Designing a minibinder for a bdelloid peptidyl-tRNA hydrolase

The surface that this binder covers on peptidyl-tRNA hydrolase from Bdelloidea is a patchwork of loops, helices and a short stretch of strand, where acidic side chains lie among hydrophobic ones.

Target sequence: MSTNDSKSASSLIDTSPIVQYILLRGDLKKSKSYNDGALIAQACHACSAILFKTLDDVYTVNYLNDTANMHKIILNVPTEDELIQAHKTLTEGDIQHYLWLEKPENIKTCIAVKPYVKSDVENYFKQYKLYR

The starting design has 69 residues and forms two helices: DRARAERLRREIRRYERLQRRAVRQYLAAQRAGASGEVIGRLQGRTQRLAEEVRQRLRALPPTPARLRQ

Here is the predicted structure of the unmutated complex.
């Protein structure tokens, strides 16, 4: 018999996926200092940091073990001040995340959120548009 | 309501710590080759503790943007 307990698994399966929210500054692409590769690197930095810091978290473990469904939602945060406000709001809500500080410029560029069930945390992110 | 929000945040932090400890125990048991029964109990504990966090996250809406602290 396999490890499949279909009734128990069915009753525990949330229809909302486990996702990772990423808040990336939208104003950086207007800067000549940030081409597409540099912007992608900001998201990669923040994601790497939060995943490493939460390797002992059940949602990070489940997210990383399910490579077919490692969904990320990349949102536009227009300015550094709004990114800092997002950091404050997430901290006050005890939503685990990592705010990336890019050196040598010393600017905050990206937030990567720990993996969560989407429906549990989505209200923190509904105000933001998809990054384009 | 402020006192309730602070209590929920403390509980979220507490259950997050317990859940992460349970995950470490589960992972250590896997590396040590523990029985499927032991592994299953440890995994179940991680899921139950994660559910305590989920319940409290749903009860604690985001801080309104108008708070300027």
């Amino acid at each position: 018999m396999s490890t499949n307990d279909s009734k128990s698994a069915s009753s525990l399966i949330d229809t909302s996926p486990i996702v990772q929210y990423i808040l990336l500054r939208g104003d950086l692409k207007k800067s000549k200092s940030y081409n597409d590769g540099a912007l992608i690197a900001q998201a990669c930095h923040a994601c790497s940091a939060i995943l490493f810091k939460t390797l002992d978290d059940v949602y990070t473990v489940n997210y990383l073990n399910d490579t077919a469904n490692m969904h990320k939602i990349i949102l536009n945060v227009p300015t550094e001040d709004e990114l800092i406000q997002a950091h404050k709001t997430l901290t006050e809500g005890d939503i685990q995340h990592y705010l990336w500080l890019e050196k040598p410029e010393n600017i905050k560029t990206c937030i990567a959120v720990k993996p969560y069930v989407k429906s549990d945390v989505e209200n923190y992110f509904k105000q933001y548009k998809l990054y384009r | 309501d402020r006192a309730r929000a602070e209590r929920l945040r403390r509980e979220i932090r507490r259950y997050e710590r317990l859940q992460r400890r349970a995950v470490r125990q589960y992972l250590a048991a896997q590396r040590a080759g523990a029985s499927g029964e032991v592994i299953g109990r440890l995994q179940g504990r991680t899921q139950r503790l994660a559910e305590e966090v989920r319940q409290r996250l749903r009860a604690l809406p985001p801080t309104p943007a108008r708070l300027r602290q």

Every structure and binding outcome here is computed rather than measured, with each verdict resting on an assessment of the predicted interface. Each variant is made from the best design so far, the incumbent, and compared with it. Mutations are always in the binder.

1. Q: What does T to V at position 46, in the second helix, do? A: It is predicted to stabilize the complex. T46 only grazes target V58, whereas valine packs against it, plausibly because a methyl suits this nonpolar neighbor better than a hydroxyl. The binder also shifts: its Y26 and Q47 reach target L12 and its R9 meets target D94, while its A50 leaves target Y59. This variant becomes the incumbent.

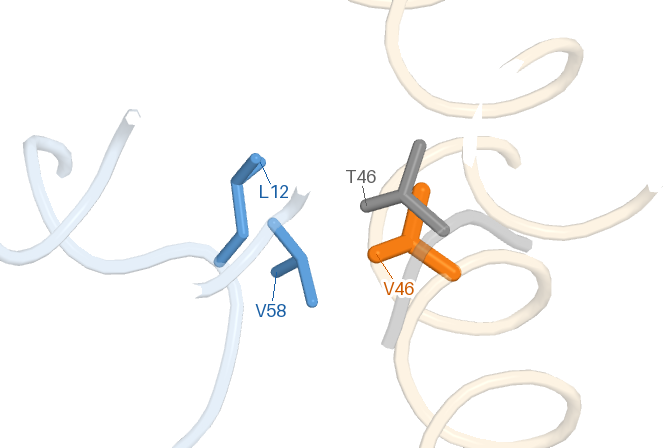
T to V at position 46 beside target L12 and V58, with the old side chain gray, the new one orange and target residues blue. Only one of the repeated predictions is pictured each time, with dashes for its possible hydrogen bonds; the description keeps to bonds found in a majority of the models.

2. Q: What follows from P to N at position 64, near the binder's C-terminus? A: Predicted affinity is about the same. Neither residue keeps a steady contact with the target. Binder R66 gains a salt bridge to target E92 and binder Q47 loses its hydrogen bond to target L12, changes that may offset each other. The incumbent stays.

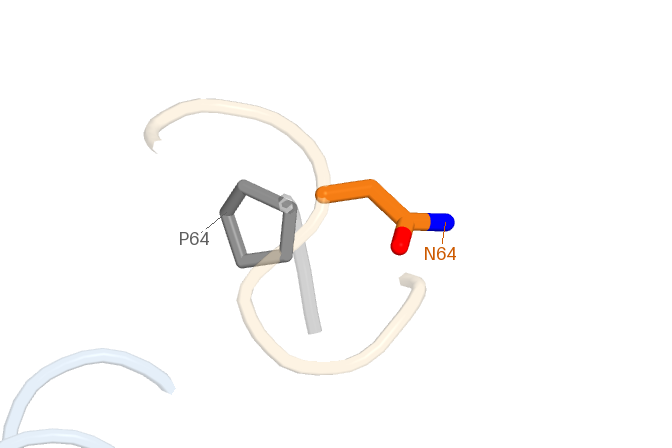
P to N at position 64, with no target residue near enough to draw.

3. Q: How do G to A at position 40, P to A at position 61 and P to N at position 64 fare together? A: They make a far better predicted binder, and all three carry forward. Only A61 touches the target steadily, at Y124. Binder I12 replaces R13 in packing against target D94, and the backbone of binder P62 hydrogen-bonds to target N123. Alanine favors a helix more than glycine or proline does, which may help, but no single mutation can take the credit.

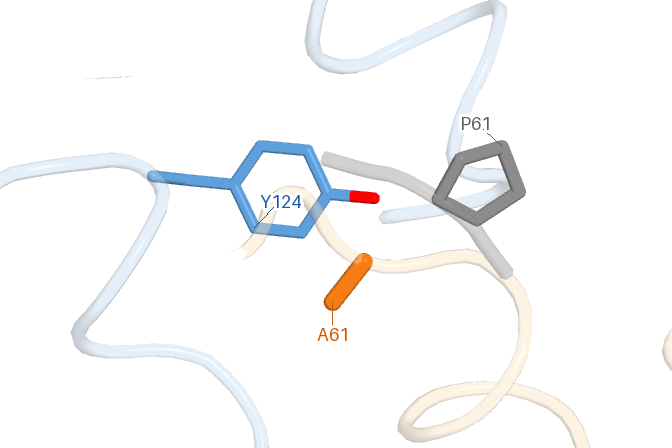
P to A at position 61 beside target Y124, with the old binder laid onto the new pose.

4. Q: What about E to F at position 16, in the first helix? A: The mutation is computed to be unfavorable and is dropped. Glutamate hydrogen-bonds to target Q96, while phenylalanine lies against target D57 and Q96. The ring probably covers these polar groups without offering them a bonding partner.

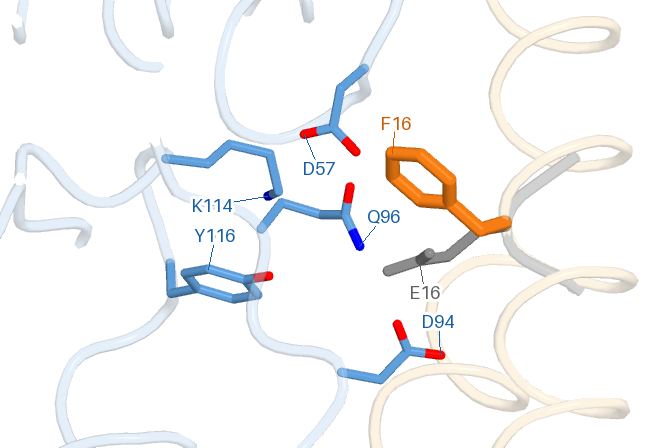
E to F at position 16 among target D57, D94, Q96, K114 and Y116.

5. Q: What happens with R to N at position 54, in the second helix? A: Predicted affinity is far lower, so the incumbent stands. R54 rests against target Y59, V117 and D120 and forms a salt bridge with D120. The variant cannot be placed reliably on the target, perhaps because asparagine lacks both the reach and the charge.

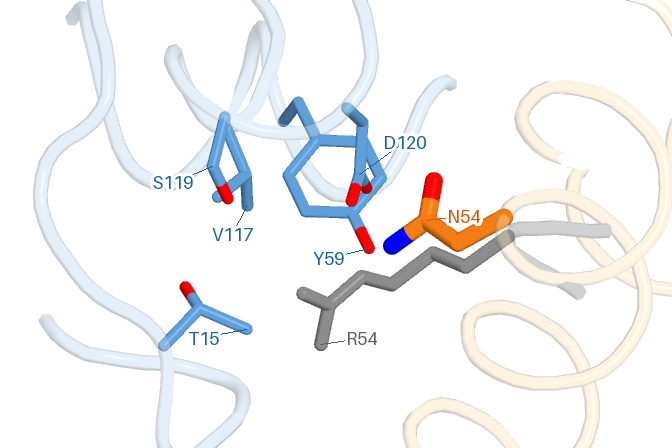
R to N at position 54 near target Y59, V117 and D120, with the variant laid onto the incumbent's pose.

6. Q: How does T to V at position 63, late in the second helix, turn out? A: It is predicted to improve binding and gives the new incumbent. Threonine brushes target N123, while valine has no lasting contact. Binder N64 gains a hydrogen bond to the backbone of target E92, as binder L57 and P62 leave target Y116 and N123, respectively. The benefit therefore seems indirect.

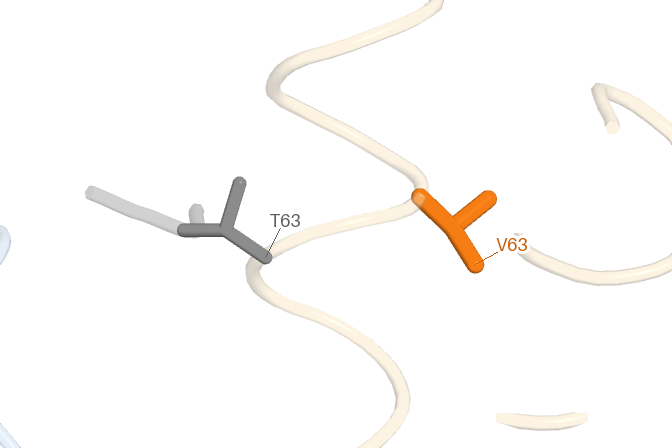
T to V at position 63, with the old binder laid onto the new pose and no target residue near enough to draw.

7. Q: What does R to N at position 54 do in this new background? A: It is predicted to destabilize the complex greatly and is discarded. Here the arginine's only steady partner is target D120, yet without it the binding geometry again becomes uncertain. This suggests that the salt bridge is an anchor.

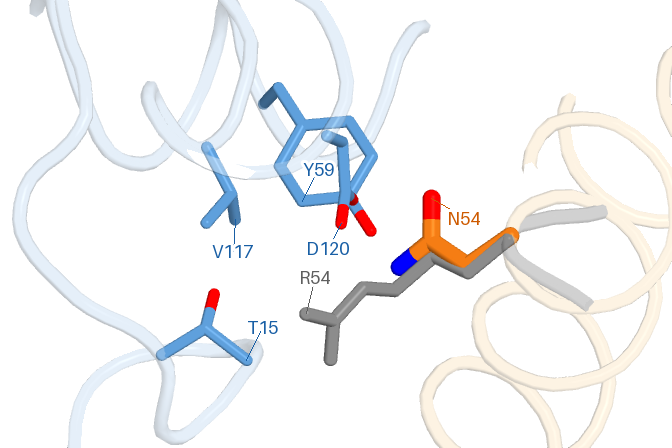
R to N at position 54 near target V117 and D120, with the variant overlaid on the incumbent's pose.

8. Q: What comes of I to N at position 12, in the first helix? A: The change is computed to be roughly neutral, and the incumbent keeps I12. Packing against target D94 gives way to a hydrogen bond with it, apparently an even trade. Elsewhere, binder Q43 meets target L12 and binder L57 meets target I95, while binder R9 stops packing against target D94.

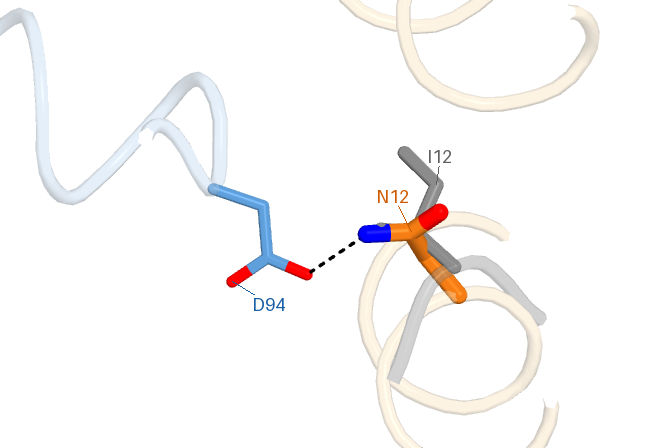
I to N at position 12 beside target D94.

9. Q: What is the joint effect of R to Y at position 13, V to F at position 46 and L to H at position 60? A: The variant is a far poorer predicted binder and is set aside. Tyrosine gives up the salt bridge to target D94, phenylalanine keeps target V58 but loses target L12, and histidine stays against target G93. Binder N64 also loses its hydrogen bond. Lost charge and added bulk may both contribute, but their shares cannot be separated.

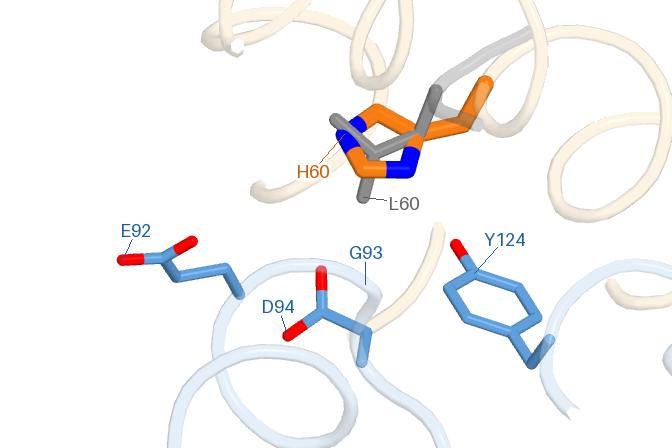
L to H at position 60 near target E92, G93, D94 and Y124.

10. Q: How does Q to L at position 43, in the second helix, fare? A: It is predicted to impair binding, so Q43 stays. Glutamine skims target loop residues S10, S11 and L12, and leucine makes no steady contact. A polar side chain may suit the serines better, though such faint contacts explain little.

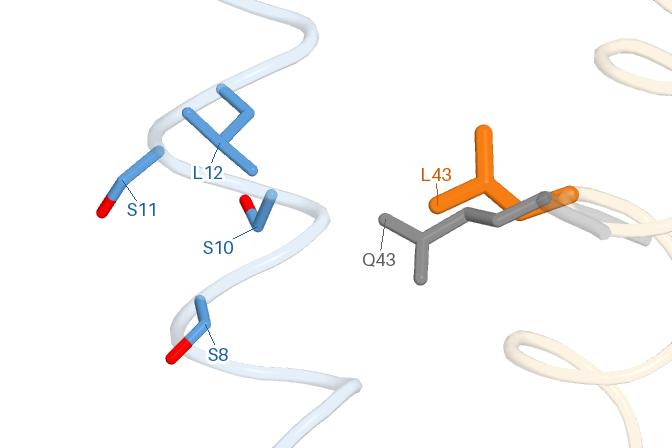
Q to L at position 43 near target S8, S10, S11 and L12.

11. Q: What about I to L at position 12? A: Predicted affinity is lower, and the incumbent remains. Isoleucine sits against target D94, whereas leucine only grazes target G93 and D94. Binder L60 loses target G93, and binder N64 moves its hydrogen bond from target E92 to Y124. Since asparagine is tolerated here, engaging D94 may matter more than being hydrophobic.

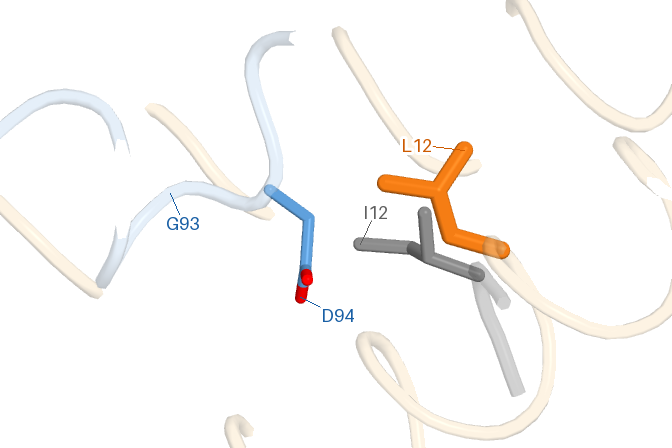
I to L at position 12 beside target G93 and D94.

12. Q: What results from I to L at position 12, R to V at position 13 and A to R at position 50? A: The set is computed to be highly unfavorable and is not kept. In the incumbent, I12 and R13 engage target D94, and A50 lightly touches target I13, V58 and Y59. The variant has no trustworthy placement. Valine cannot form the salt bridge and arginine may crowd a hydrophobic patch, but neither effect is isolated.

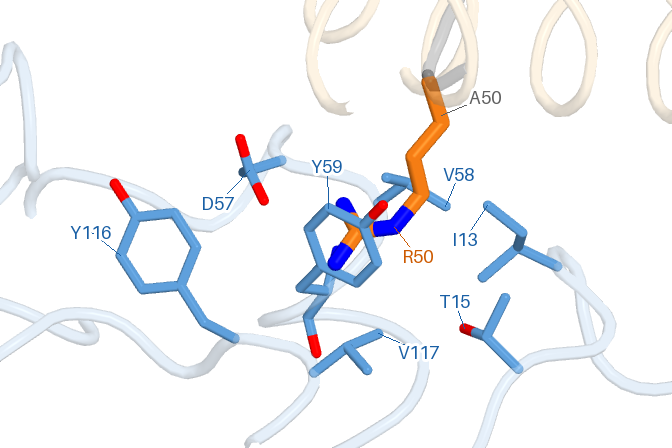
A to R at position 50 near target I13, V58 and Y59, with the variant laid onto the incumbent's pose.

13. Q: How do Y to F at position 26, R to F at position 54 and R to K at position 68 combine? A: They are predicted to impair binding severely, and none carries forward. The original residues meet target L12, D120 and, faintly, T89, respectively, but the new interface is too uncertain to read. Losing R54 is a likely contributor, given variants 5 and 7.

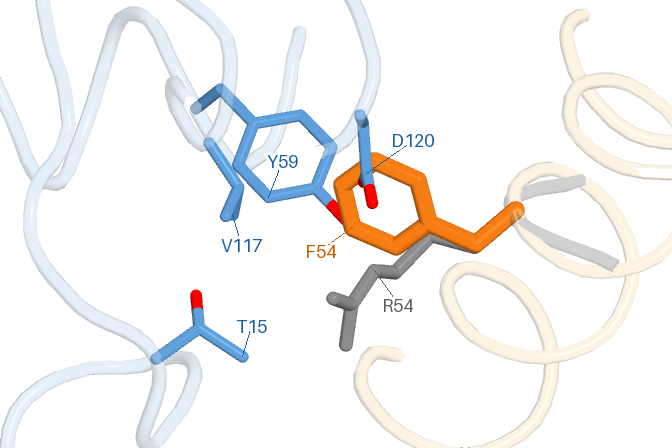
R to F at position 54 near target Y59, V117 and D120, with the variant overlaid on the incumbent's pose.

14. Q: What follows from R to M at position 20, R to D at position 54 and L to F at position 57? A: Predicted affinity is much lower, leaving the incumbent in place. Before mutation, binder R20 and R54 form salt bridges with target D56 and D120, and binder L57 touches target D94. Afterward, no dependable arrangement emerges. Both positive charges are gone and the new aspartate may repel target D120, although the individual effects are unknown.

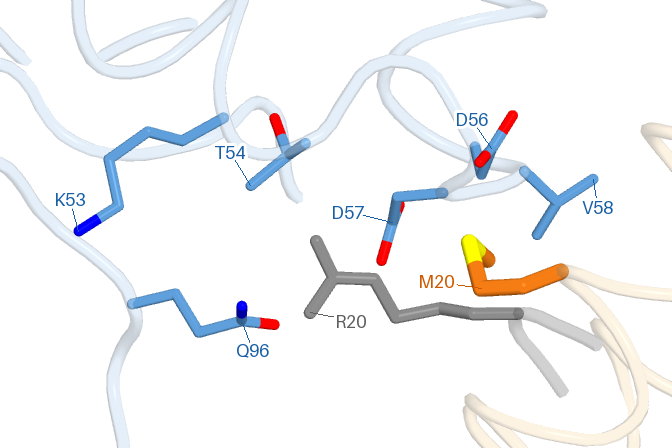
R to M at position 20 near target K53, D56, D57 and Q96.

15. Q: What does R to A at position 9, in the first helix, do? A: It yields a poorer predicted binder and is dropped. R9 hydrogen-bonds to the backbone of target T91 and E92 and forms a salt bridge with target D94. Alanine merely brushes D94, and binder I12 loses that contact too. New packing against target Y116 and V117 apparently cannot compensate.

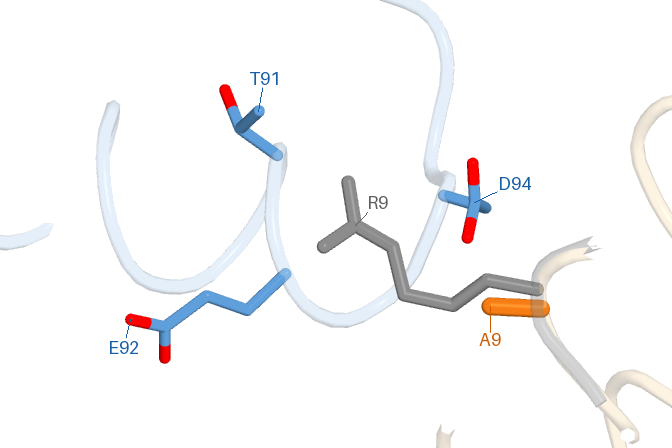
R to A at position 9 beside target T91, E92 and D94.

16. Q: What happens with L to H at position 60 alone? A: It is predicted to destabilize the complex, so L60 stays. Both side chains rest on target G93, but binder I12 loses target D94 and binder N64 loses its bond to target E92. The flatter, more polar histidine may seat the binder less well against this part of the target.

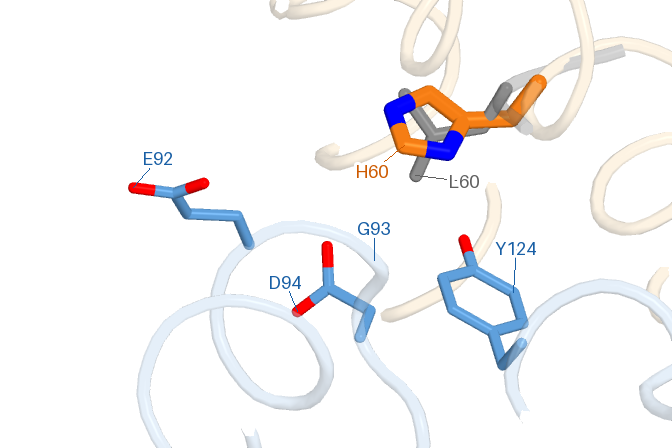
L to H at position 60 beside target E92, G93, D94 and Y124.

17. Q: How does A to G at position 50, midway along the second helix, turn out? A: The mutation is computed to be strongly unfavorable and is discarded. Alanine's light contacts with target I13, V58 and Y59 vanish. Binder Q19 also loses its hydrogen bonds to target D57 and V58, and binder R20 comes away from D57. Glycine may loosen the helix or remove a methyl that positions the neighboring one.

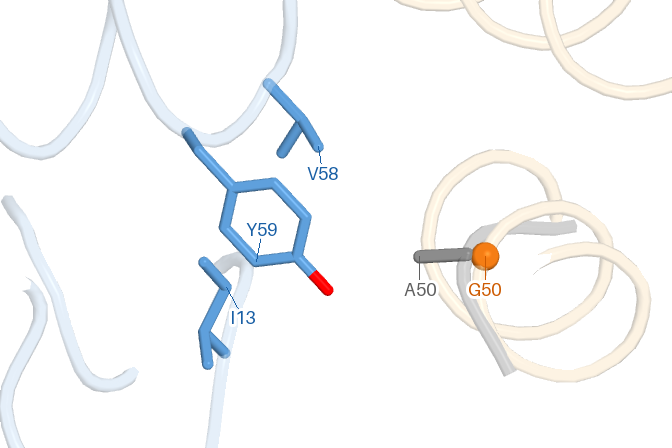
A to G at position 50 beside target I13, V58 and Y59.

18. Q: What comes of R to P at position 24, in the first helix? A: The variant is a poorer predicted binder, and R24 is retained. Proline still touches target D56, but arginine's salt bridge to it is gone. Having no backbone amide hydrogen, proline may also disturb the helix.

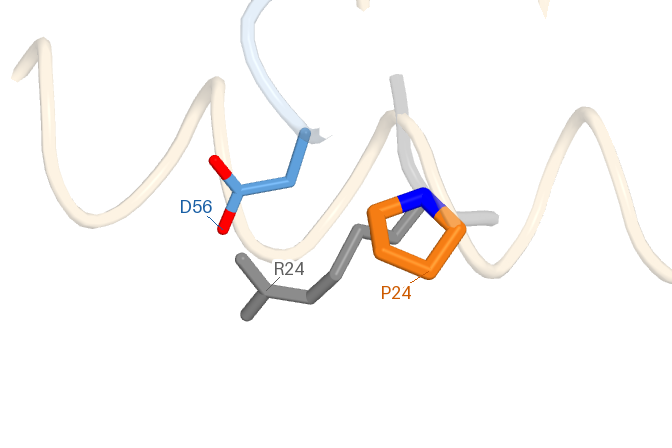
R to P at position 24 beside target D56.

19. Q: What is the effect of N to P at position 64, which restores the starting residue? A: Predicted affinity is lower, so N64 stays. A hydrogen bond to the backbone of target E92 is exchanged for packing against target N123. The opposite swap is neutral in variant 2, where that bond is absent, so asparagine seems to help only when its surroundings position it.

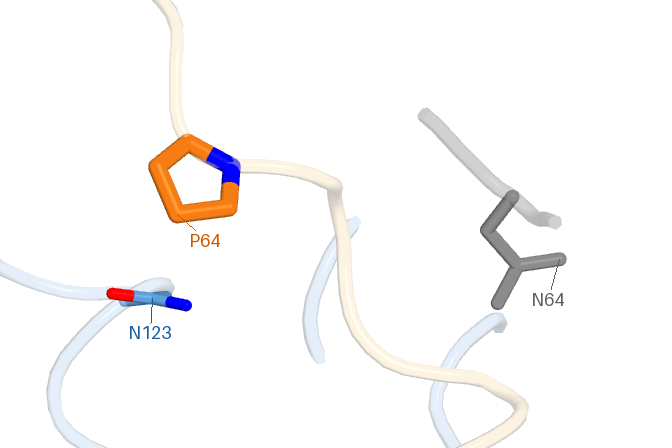
N to P at position 64 beside target N123, with the old binder laid onto the new pose.

The best design overall is variant 6, a far better predicted binder than the start, with a confidently modelled interface. It carries G to A at position 40, T to V at position 46, P to A at position 61, T to V at position 63 and P to N at position 64.

Final sequence: DRARAERLRREIRRYERLQRRAVRQYLAAQRAGASGEVIARLQGRVQRLAEEVRQRLRALAPVNARLRQ

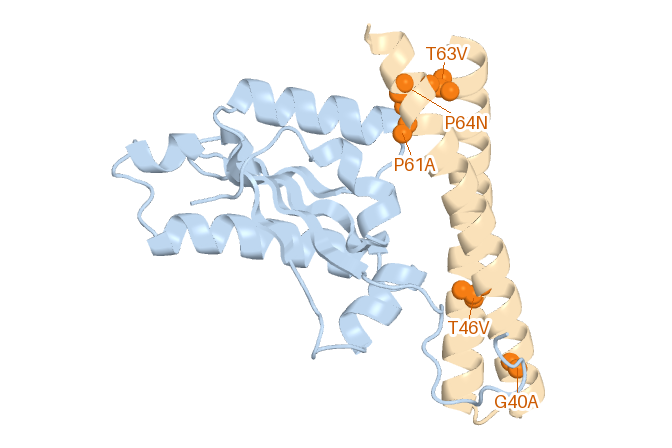
The whole final complex, with the target pale blue, the binder pale orange and side chains that differ from the start as orange spheres.

The predictions favor a binder that meets this target's aspartates with long, positive side chains: binder R9 and R13 at target D94, binder R20 and R24 at target D56, and binder R54 and R58 at target D120. Single mutations support R9, R24 and especially R54, while the case for the others rests on contacts or combined mutations. The hydrophobic patch around target L12 and V58 is covered by binder V23, Y26 and V46, with a small alanine at binder position 50 and hydrogen bonds from binder Q19 alongside.

Along target E92 to D94, the predictions favor isoleucine or asparagine at binder position 12, leucine at 60, and asparagine at 64 in the company of A61 and V63. They argue against removing the interface arginines, putting glycine at 50 or proline at 24, and replacing the polar binder residues E16 and Q43 with hydrophobic ones.